Biochemist: The target is the CRISPR-associated protein Csx16 from Thiomicrospira, possibly a single domain of it: MSTYVVTRHKGALDWLTQEGFLFDAHIAHLDISSLVAGDVVVGNLPIPMVAELTNKQVRYWHLAFDVPFELRGQELTAAQLRTLGISLKSYCVTEVLNQ

The starting binder is an antibody Fv: VH: EVKLVESGGDLVKPGGSLKLSCAASGFTDDFYRESWVRQTPDKRLEWVATINSINGSTYYPDSVKGRFTISRDNAKNTLYLQIDSLKSEDTAIYFCARSTPNSGLEYWGQGTSVTVSS VL: DIVMTQSPATLSVTPGDRVSLSCRASQTIEDELHWYQQKSHESPRLLIKFASERLSGIPSRFSGSGSGSDFTLSINSVEPEDVGVYYCQNSYGFPRTFGGGTKLEIK

The two are predicted to dock like this:
Amino acid sequence: MSTYVVTRHKGALDWLTQEGFLFDAHIAHLDISSLVAGDVVVGNLPIPMVAELTNKQVRYWHLAFDVPFELRGQELTAAQLRTLGISLKSYCVTEVLNQ
Amino acid sequence: EVKLVESGGDLVKPGGSLKLSCAASGFTDDFYRESWVRQTPDKRLEWVATINSINGSTYYPDSVKGRFTISRDNAKNTLYLQIDSLKSEDTAIYFCARSTPNSGLEYWGQGTSVTVSS
Amino acid sequence: DIVMTQSPATLSVTPGDRVSLSCRASQTIEDELHWYQQKSHESPRLLIKFASERLSGIPSRFSGSGSGSDFTLSINSVEPEDVGVYYCQNSYGFPRTFGGGTKLEIK
């Protein structure tokens, strides 16, 4: 089992560390083909990618927070992200297919 | 409602081993941390282990690293602390505690007593 | 390790008094400071998280302030049920460390 973090936010990485979360890699580009069942991905992935993770039995945790317009483009600290309500939420996504 | 119940505390000899348990019930959060915190006879509090719910990452202070092992059984919703090579300074009341994101230790059990005596 | 120093060690007061309990960290911990109350024969209880955020159900007479390395827990008007030991704890990474506690007594 390996744990990967996919986020551009330095403060989110700091927040994860402060929350007691170790991970094997912080990566900018996730290669889903290299993942195996039981792996963990933390990040802000598009819905279609989360569906692919679900199909491979890869666990997905979403870094949930909203960045107000006036703060866009800024490097937010872990404390600022906590004020914005940063959390982790687990999701599984299933694509609805024409049956 | 939410509840944490410790068990397994005992009177043991130096050099011995002990396994503590903490049964959790009533919790609904998917992301949480569980910790063991001990209180020595002088009333000092010392954090001794933490495990997270996402990937099972564990943390220990240097004072217990290599002797203490935190683990959990997700099916039984039970937290464990294996204490090896017991020393007299390990004499304490051991509490399990749980926290959610962006919080301190919100939930505590009642504690279980460990006495190390020759 | 971050050393948390609490003062005074013991505080004897009369009901209705305003009191302040001090906690100092050996380095900056920003706002990663939590306050706990422990009454006799009970488990600790979280009162204040992140220096100043009172938990639901905690009486409004309790308040926290400070940031960086100096923190204060204030009780605006002490009540008899406030007797106990108060601990601060840092959560600025690992290890998590506690202060030595301040014992609050009714005179």
């Amino acid at each position: 089992m390996s744990t990967y973090v996919v986020t551009r936010h330095k403060g989110a990485l700091d927040w994860l560390t402060q929350e007691g979360f170790l991970f094997d890699a912080h990566i900018a580009h996730l290669d889903i083909s290299s993942l195996v069942a039981g792996d963990v991905v933390v990040g802000n992935l598009p819905i279609p990618m989360v569906a692919e993770l679900t199909n491979k039995q890869v666990r997905y945790w979403h870094l949930a927070f909203d960045v107000p317009f006036e703060l866009r483009g800024q490097e937010l600290t872990a404390a600022q992200l906590r004020t914005l309500g940063i959390s982790l939420k687990s999701y599984c996504v299933t694509e609805v297919l024409n049956q | 409602e939410v509840k944490l119940v410790e068990s397994g505390g005992d009177l043991v000899k130096p050099g011995g081993s002990l396994k503590l348990s903490c049964a959790a019930s009533g919790f609904t959060d998917d992301f949480y941390r569980e910790s063991w915190v001990r209180q020595t006879p002088d009333k000092r509090l010392e954090w001794v282990a933490t495990i997270n719910s996402i990937n099972g990452s564990t943390y220990y202070p240097d004072s217990v690293k290599g002797r203490f092992t935190i683990s959990r059984d997700n099916a039984k919703n039970t937290l464990y602390l294996q204490i090896d090579s017991l020393k007299s300074e390990d004499t304490a009341i051991y509490f399990c505690a749980r926290s959610t994101p962006n919080s301190g230790l919100e939930y505590w059990g009642q504690g279980t007593s460990v006495t190390v005596s020759s | 390790d971050i050393v948390m120093t609490q003062s005074p060690a013991t505080l004897s007061v009369t009901p209705g008094d305003r009191v302040s309990l001090s906690c100092r960290a050996s380095q900056t911990i920003e706002d990663e400071l939590h306050w706990y109350q422990q009454k006799s024969h009970e488990s600790p209880r979280l009162l204040i998280k992140f220096a100043s955020e009172r938990l639901s159900g905690i009486p409004s007479r309790f308040s926290g302030s400070g940031s960086g390395s100096d923190f204060t827990l204030s009780i605006n008007s002490v009540e008899p049920e406030d007797v106990g030991v108060y601990y601060c704890q840092n959560s600025y990474g690992f290890p998590r460390t506690f202060g030595g506690g301040t014992k609050l007594e009714i005179k």

What is the site like?

Structural biologist: It combines hydrophobic Trp15, Phe21, Leu22, Trp61 and Leu88 with polar Gln18, Glu19 and Arg82. Binder residues are marked HC (heavy chain) or LC (light chain), unmarked residues are the target's, and numbering is sequential along each chain. All structures and outcomes here are computed, not measured.

Biochemist: The first mutant has aspartate in place of HC Asn52, phenylalanine in place of HC Ser57 and asparagine in place of LC Arg96. The originals hydrogen-bond to the backbone of Gly20, Leu22 and Gln18, respectively. What happens to binding?

Structural biologist: Predicted binding is greatly reduced, with no reliable pose. Those backbone bonds may matter.

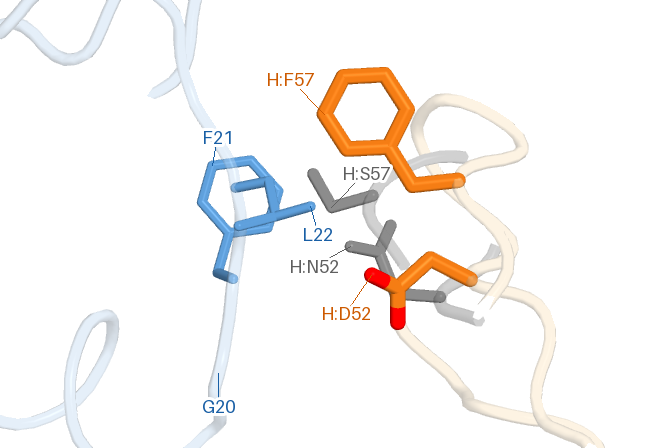
Phenylalanine in place of HC Ser57 and aspartate in place of HC Asn52, near Gly20 and Leu22, with old side chains gray, new ones orange and target residues blue. In every panel, a dashed line is a polar contact in that particular model; the text counts only contacts that most of the models share.

Biochemist: Take methionine in place of HC Asn102, which hydrogen-bonds to Trp15, Glu19 and Ile86, and aspartate in place of LC Phe50, which lies against Arg82. Help or hindrance?

Structural biologist: A major predicted hindrance. The pose is uncertain, but methionine cannot reproduce asparagine's side-chain bonds.

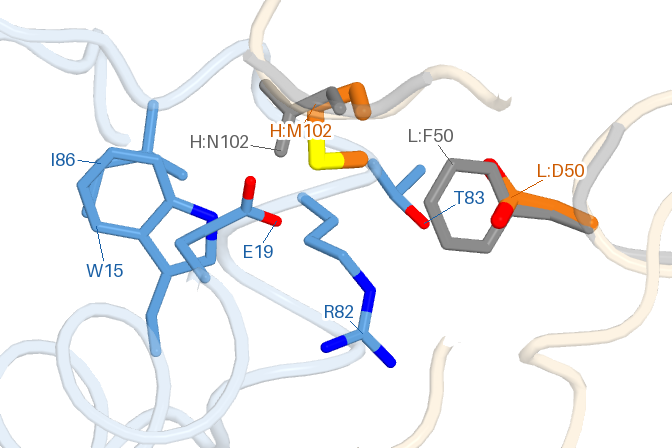
Methionine in place of HC Asn102 and aspartate in place of LC Phe50, near Trp15 and Arg82.

Biochemist: Does affinity improve with valine in place of HC Ile54, which contacts Phe21, Trp61 and Leu88, and glutamine in place of LC Phe94, which rests on Gly20?

Structural biologist: Yes, predicted affinity is better, making this the baseline for further mutations. Valine keeps Phe21 and Trp61, glutamine only grazes Gly20, and HC Tyr59 loses contacts. That doesn't readily explain the gain.

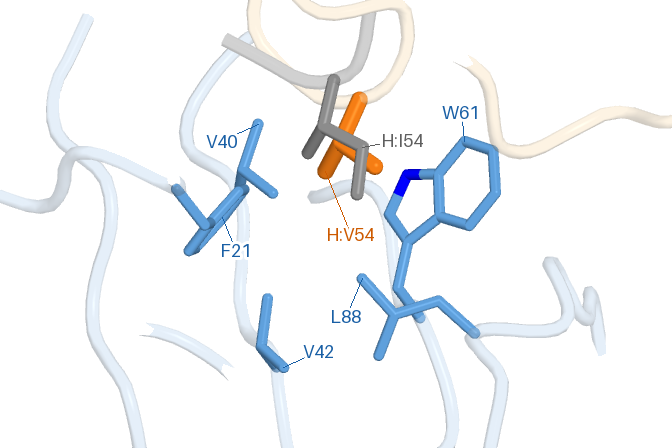
Valine in place of HC Ile54, near Phe21, Trp61 and Leu88.

Biochemist: Now phenylalanine in place of HC Asp29, glutamine in place of HC Thr100 and tyrosine in place of LC Glu32. Only the glutamate has appreciable contact, with Gln18. Does this outperform the baseline?

Structural biologist: No, it is predicted to underperform badly. Tyrosine hydrogen-bonds to Gln18, but HC Asp30 leaves Trp61 and HC Val54 loses its backbone bond to Arg59, suggesting disturbed heavy-chain loops.

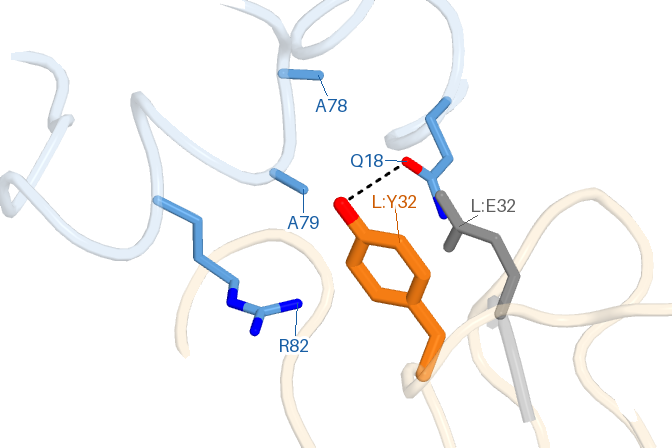
Tyrosine in place of LC Glu32, near Gln18 and Arg82.

Biochemist: Consider glutamine in place of both HC Ser53 and LC Asp31, with asparagine in place of LC Arg96. The originals respectively brush Trp61, form a salt bridge with Arg82 and bond to Gln18's backbone. Is affinity gained or lost?

Structural biologist: Lost, the predictions say. Both light-chain positions disengage, a plausible cause, although LC Glu32 now pairs with Arg82.

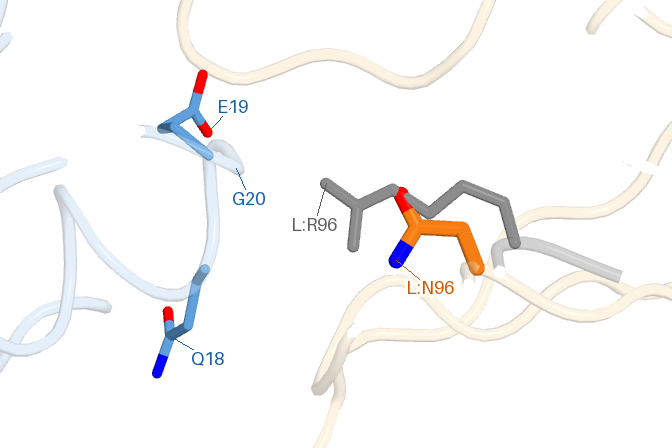
Asparagine in place of LC Arg96, near Gln18 and Glu19.

Biochemist: Next come leucine in place of HC Phe31, which contacts Trp15 and Leu88; tyrosine in place of LC Glu32, against Gln18; and methionine in place of LC Phe50, against Arg82. How does binding respond?

Structural biologist: Predicted binding is greatly enhanced, and this becomes the baseline. Leucine meets Trp61 and Leu88, while methionine scarcely reaches Arg82. Tyrosine lies against Gln18, Glu19 and Arg82, hydrogen-bonding to the latter two. Its ring and hydroxyl seem suited to these long polar side chains, but it also appeared in a much poorer mutant, so credit stays with the combination.

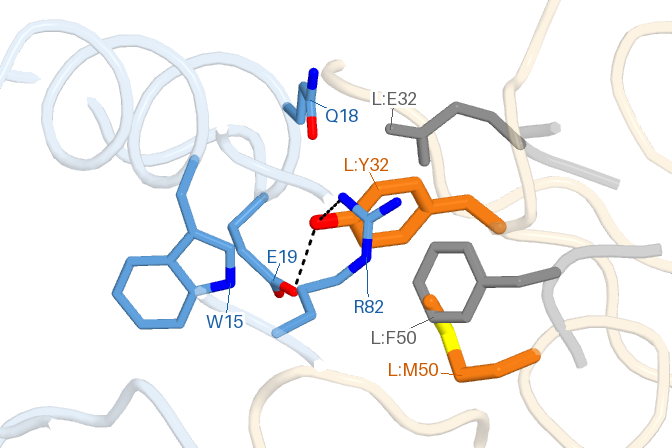
Tyrosine in place of LC Glu32 and methionine in place of LC Phe50, near Gln18, Glu19 and Arg82.

Biochemist: Your verdict on glutamate in place of HC Leu31, serine in place of HC Asn102 and aspartate in place of LC Glu30? The leucine touches Trp61 and Leu88, the asparagine bonds to Trp15, Glu19 and Ile86, and LC Glu30 engages Gln18 and Arg82.

Structural biologist: A severe predicted hindrance, without a dependable pose. Charge beside hydrophobic residues and shortened polar side chains could each contribute.

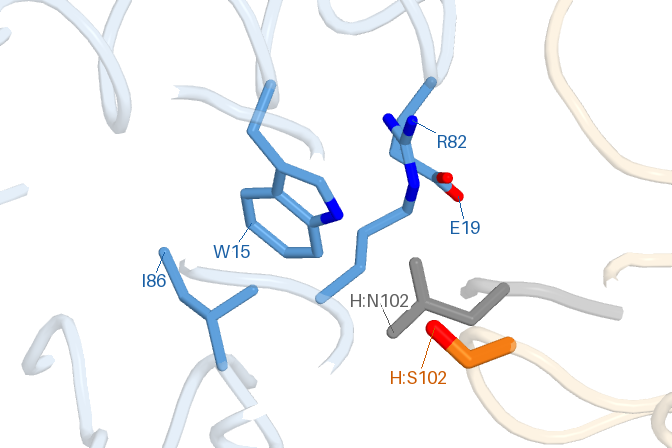
Serine in place of HC Asn102, near Trp15, Glu19 and Ile86.

Biochemist: Is affinity better with arginine in place of HC Leu31, on that same hydrophobic patch, and glutamate in place of LC Ser91, which skims Gln18?

Structural biologist: No, computed affinity is far poorer, and the pose is unresolved. Burying either new charge could be costly.

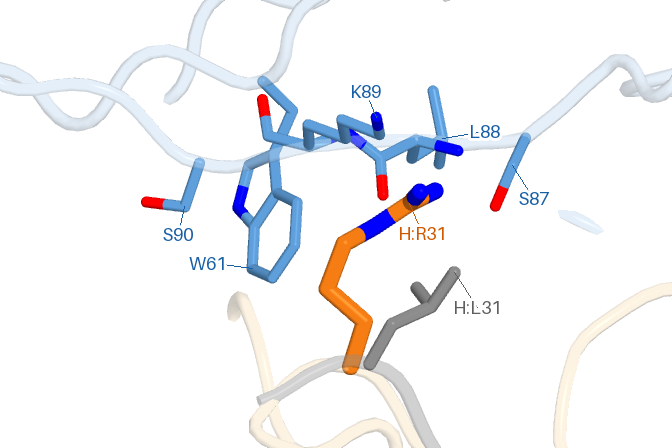
Arginine in place of HC Leu31, overlaid on the baseline pose near Trp61 and Leu88.

Biochemist: Does glutamate in place of HC Leu31, beside Trp61 and Leu88, beat the baseline when paired with alanine in place of HC Ser57, which touches Leu22?

Structural biologist: No, it is predicted to fall far short, with no trustworthy pose. The patch probably disfavors charge, though no mutant isolates that.

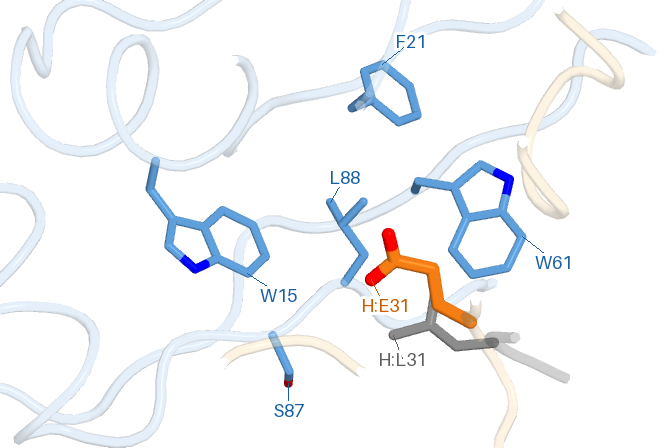
Glutamate in place of HC Leu31, near Phe21, Trp61 and Leu88.

Biochemist: Take valine in place of HC Pro101, against Trp15; tryptophan in place of LC Tyr32, against Gln18, Glu19 and Arg82; and leucine in place of LC Gln94, grazing Gly20. Gain or loss?

Structural biologist: Neither; predicted affinity is about the same, so the baseline stays. Valine keeps Trp15, tryptophan covers tyrosine's partners, and leucine meets Gly20 and Leu22. Another aromatic ring apparently serves in this combination.

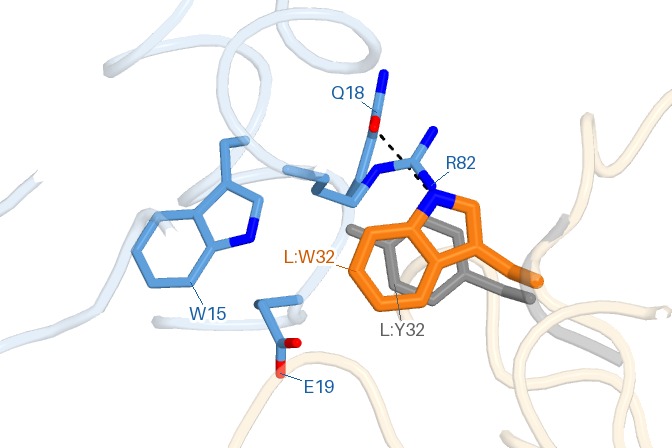
Tryptophan in place of LC Tyr32, near Trp15, Gln18, Glu19 and Arg82.

Biochemist: What follows from arginine in place of LC Asp31, which now only brushes Arg82, and valine in place of LC Tyr32, which bonds to Glu19 and Arg82?

Structural biologist: Sharply reduced binding is predicted. Valine retains only packing against Arg82, and the new arginine grazes Thr83. Losing the ring and adding positive charge near Arg82 may both hurt.

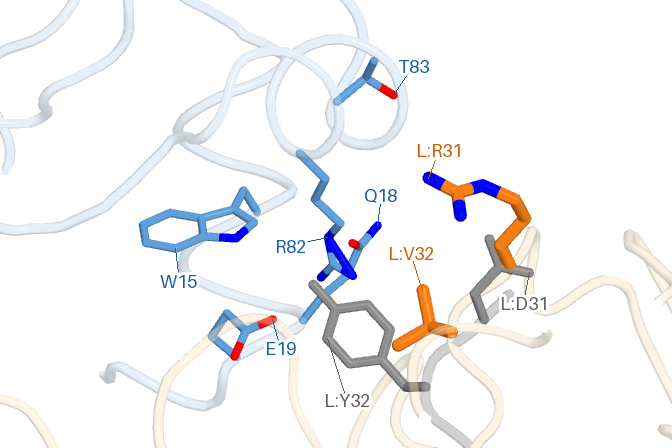
Valine in place of LC Tyr32 and arginine in place of LC Asp31, near Glu19, Arg82 and Thr83.

Biochemist: And just alanine in place of LC Tyr32, which spans Gln18, Glu19 and Arg82: help or hindrance?

Structural biologist: A predicted hindrance. Alanine makes no lasting contact, and this single mutation supports a contribution from tyrosine's side chain.

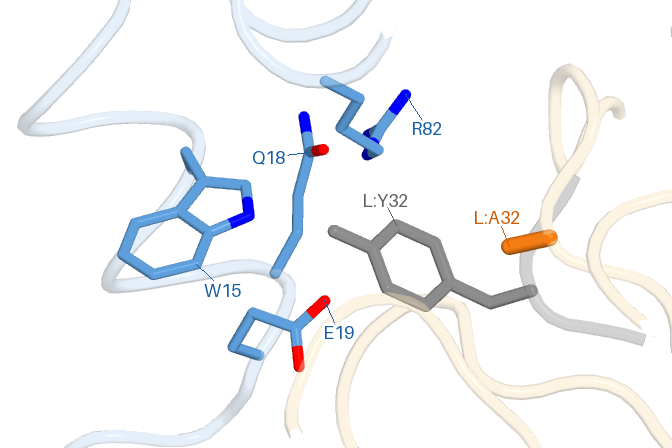
Alanine in place of LC Tyr32, near Gln18, Glu19 and Arg82.

Biochemist: Does proline in place of LC Asp31, with its glancing Arg82 contact, improve affinity?

Structural biologist: No, expected affinity is far poorer, and no clear pose emerges. So slight a contact hardly explains that; proline may distort the loop.

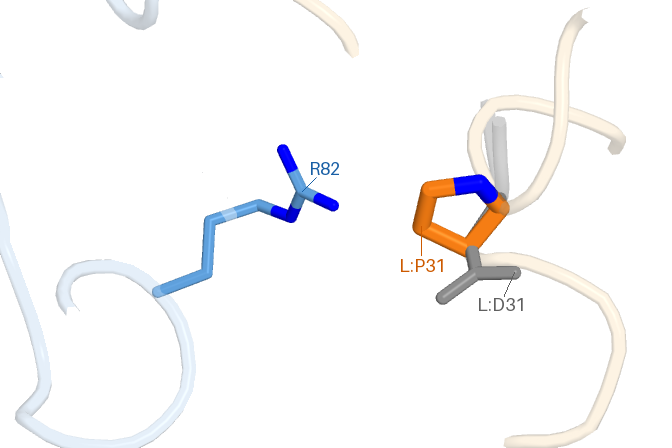
Proline in place of LC Asp31, overlaid on the baseline pose near Arg82.

Biochemist: Now alanine in place of HC Asn102, serine in place of LC Glu30 and glutamate in place of LC Asp31. All three originals border Arg82; the first also bonds to Trp15, Glu19 and Ile86, the second to Gln18. Does this outperform the baseline?

Structural biologist: No, it is predicted to do much worse, with no settled pose. Every mutant replacing HC Asn102 fares badly, suggesting its bonds matter, though other mutations always accompany it.

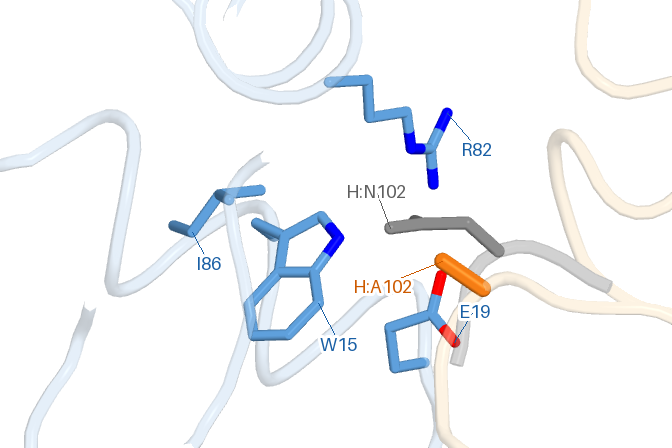
Alanine in place of HC Asn102, near Trp15, Glu19 and Ile86.

Biochemist: Does affinity rise or fall with tyrosine in place of HC Val54, against Phe21 and Trp61, and tryptophan in place of HC Ser57, against Leu22?

Structural biologist: Modelled affinity falls. Tyrosine additionally reaches Thr3 and Val42, and tryptophan reaches Phe23 and Asp24, so the contacts don't explain the loss. The bulk may introduce strain.

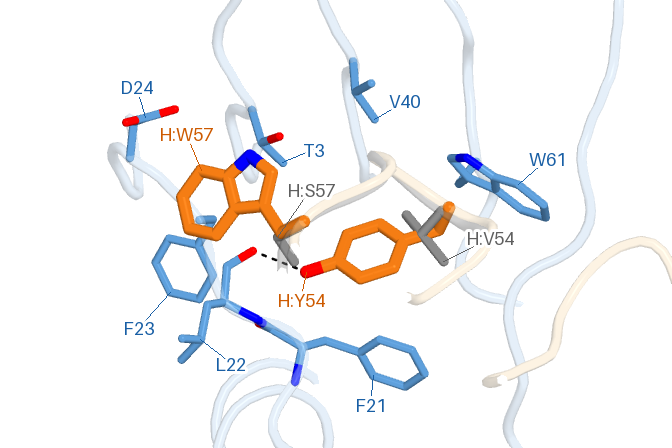
Tyrosine in place of HC Val54 and tryptophan in place of HC Ser57, near Phe21, Leu22 and Trp61.

Biochemist: What is the consequence of serine in place of LC Pro95, which has no persistent target contact?

Structural biologist: Enhanced predicted binding, and a new baseline. Serine also stays off the target, but HC Asp30 gains a salt bridge with Arg59, HC Arg33 packs against Glu19 and HC Tyr59 regains Leu22, while LC Glu30 loses its bonds to Gln18 and Arg82. Removing proline's constraint may let the loops settle differently.

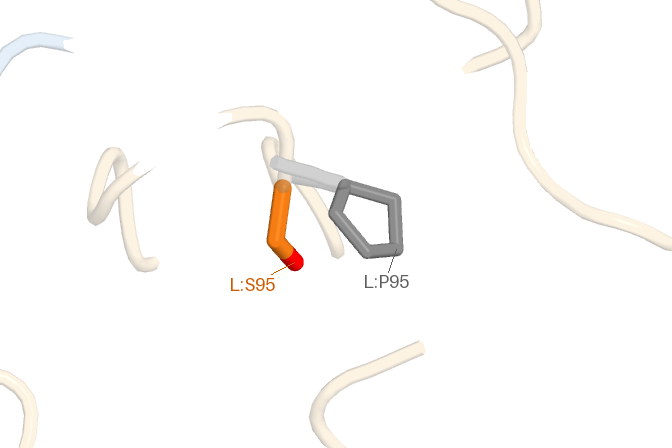
Serine in place of LC Pro95, with no target residue close enough to show.

Biochemist: Which design is best overall?

Structural biologist: That one, predicted to bind far better than the start. It carries HC Leu31, HC Val54, LC Tyr32, LC Met50, LC Gln94 and LC Ser95: VH: EVKLVESGGDLVKPGGSLKLSCAASGFTDDLYRESWVRQTPDKRLEWVATINSVNGSTYYPDSVKGRFTISRDNAKNTLYLQIDSLKSEDTAIYFCARSTPNSGLEYWGQGTSVTVSS VL: DIVMTQSPATLSVTPGDRVSLSCRASQTIEDYLHWYQQKSHESPRLLIKMASERLSGIPSRFSGSGSGSDFTLSINSVEPEDVGVYYCQNSYGQSRTFGGGTKLEIK

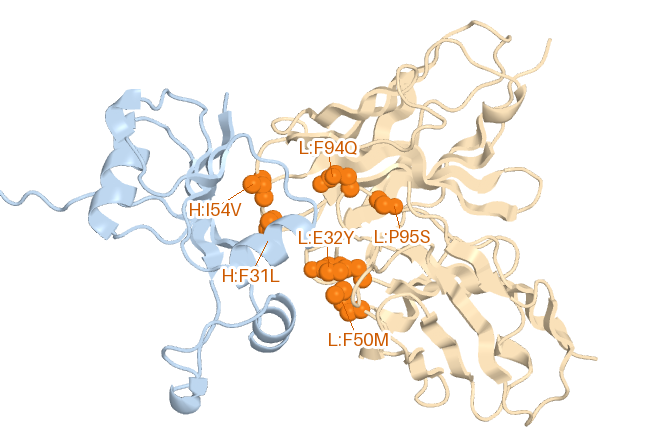
The final complex, target pale blue and binder pale orange, with side chains differing from the start as orange spheres.

Biochemist: So what does this target want from a binder?

Structural biologist: The predictions favor modest hydrophobic side chains, HC Leu31 and HC Val54, on the patch formed by Phe21, Trp61 and Leu88, and an aromatic such as LC Tyr32 across Gln18, Glu19 and Arg82. They favor keeping polar partners: HC Asn102 for Trp15 and Ile86's backbone, HC Arg33 and LC Arg96 for Glu19, and LC Asp31 for Arg82, though their individual contributions aren't isolated. Away from direct contact, LC Ser95 is preferred to proline.

They disfavor alanine in place of LC Tyr32 and proline in place of LC Asp31. Judging from combined mutations, they also discourage charge in place of HC Leu31, replacing HC Asn102, and large aromatics in place of both HC Val54 and HC Ser57.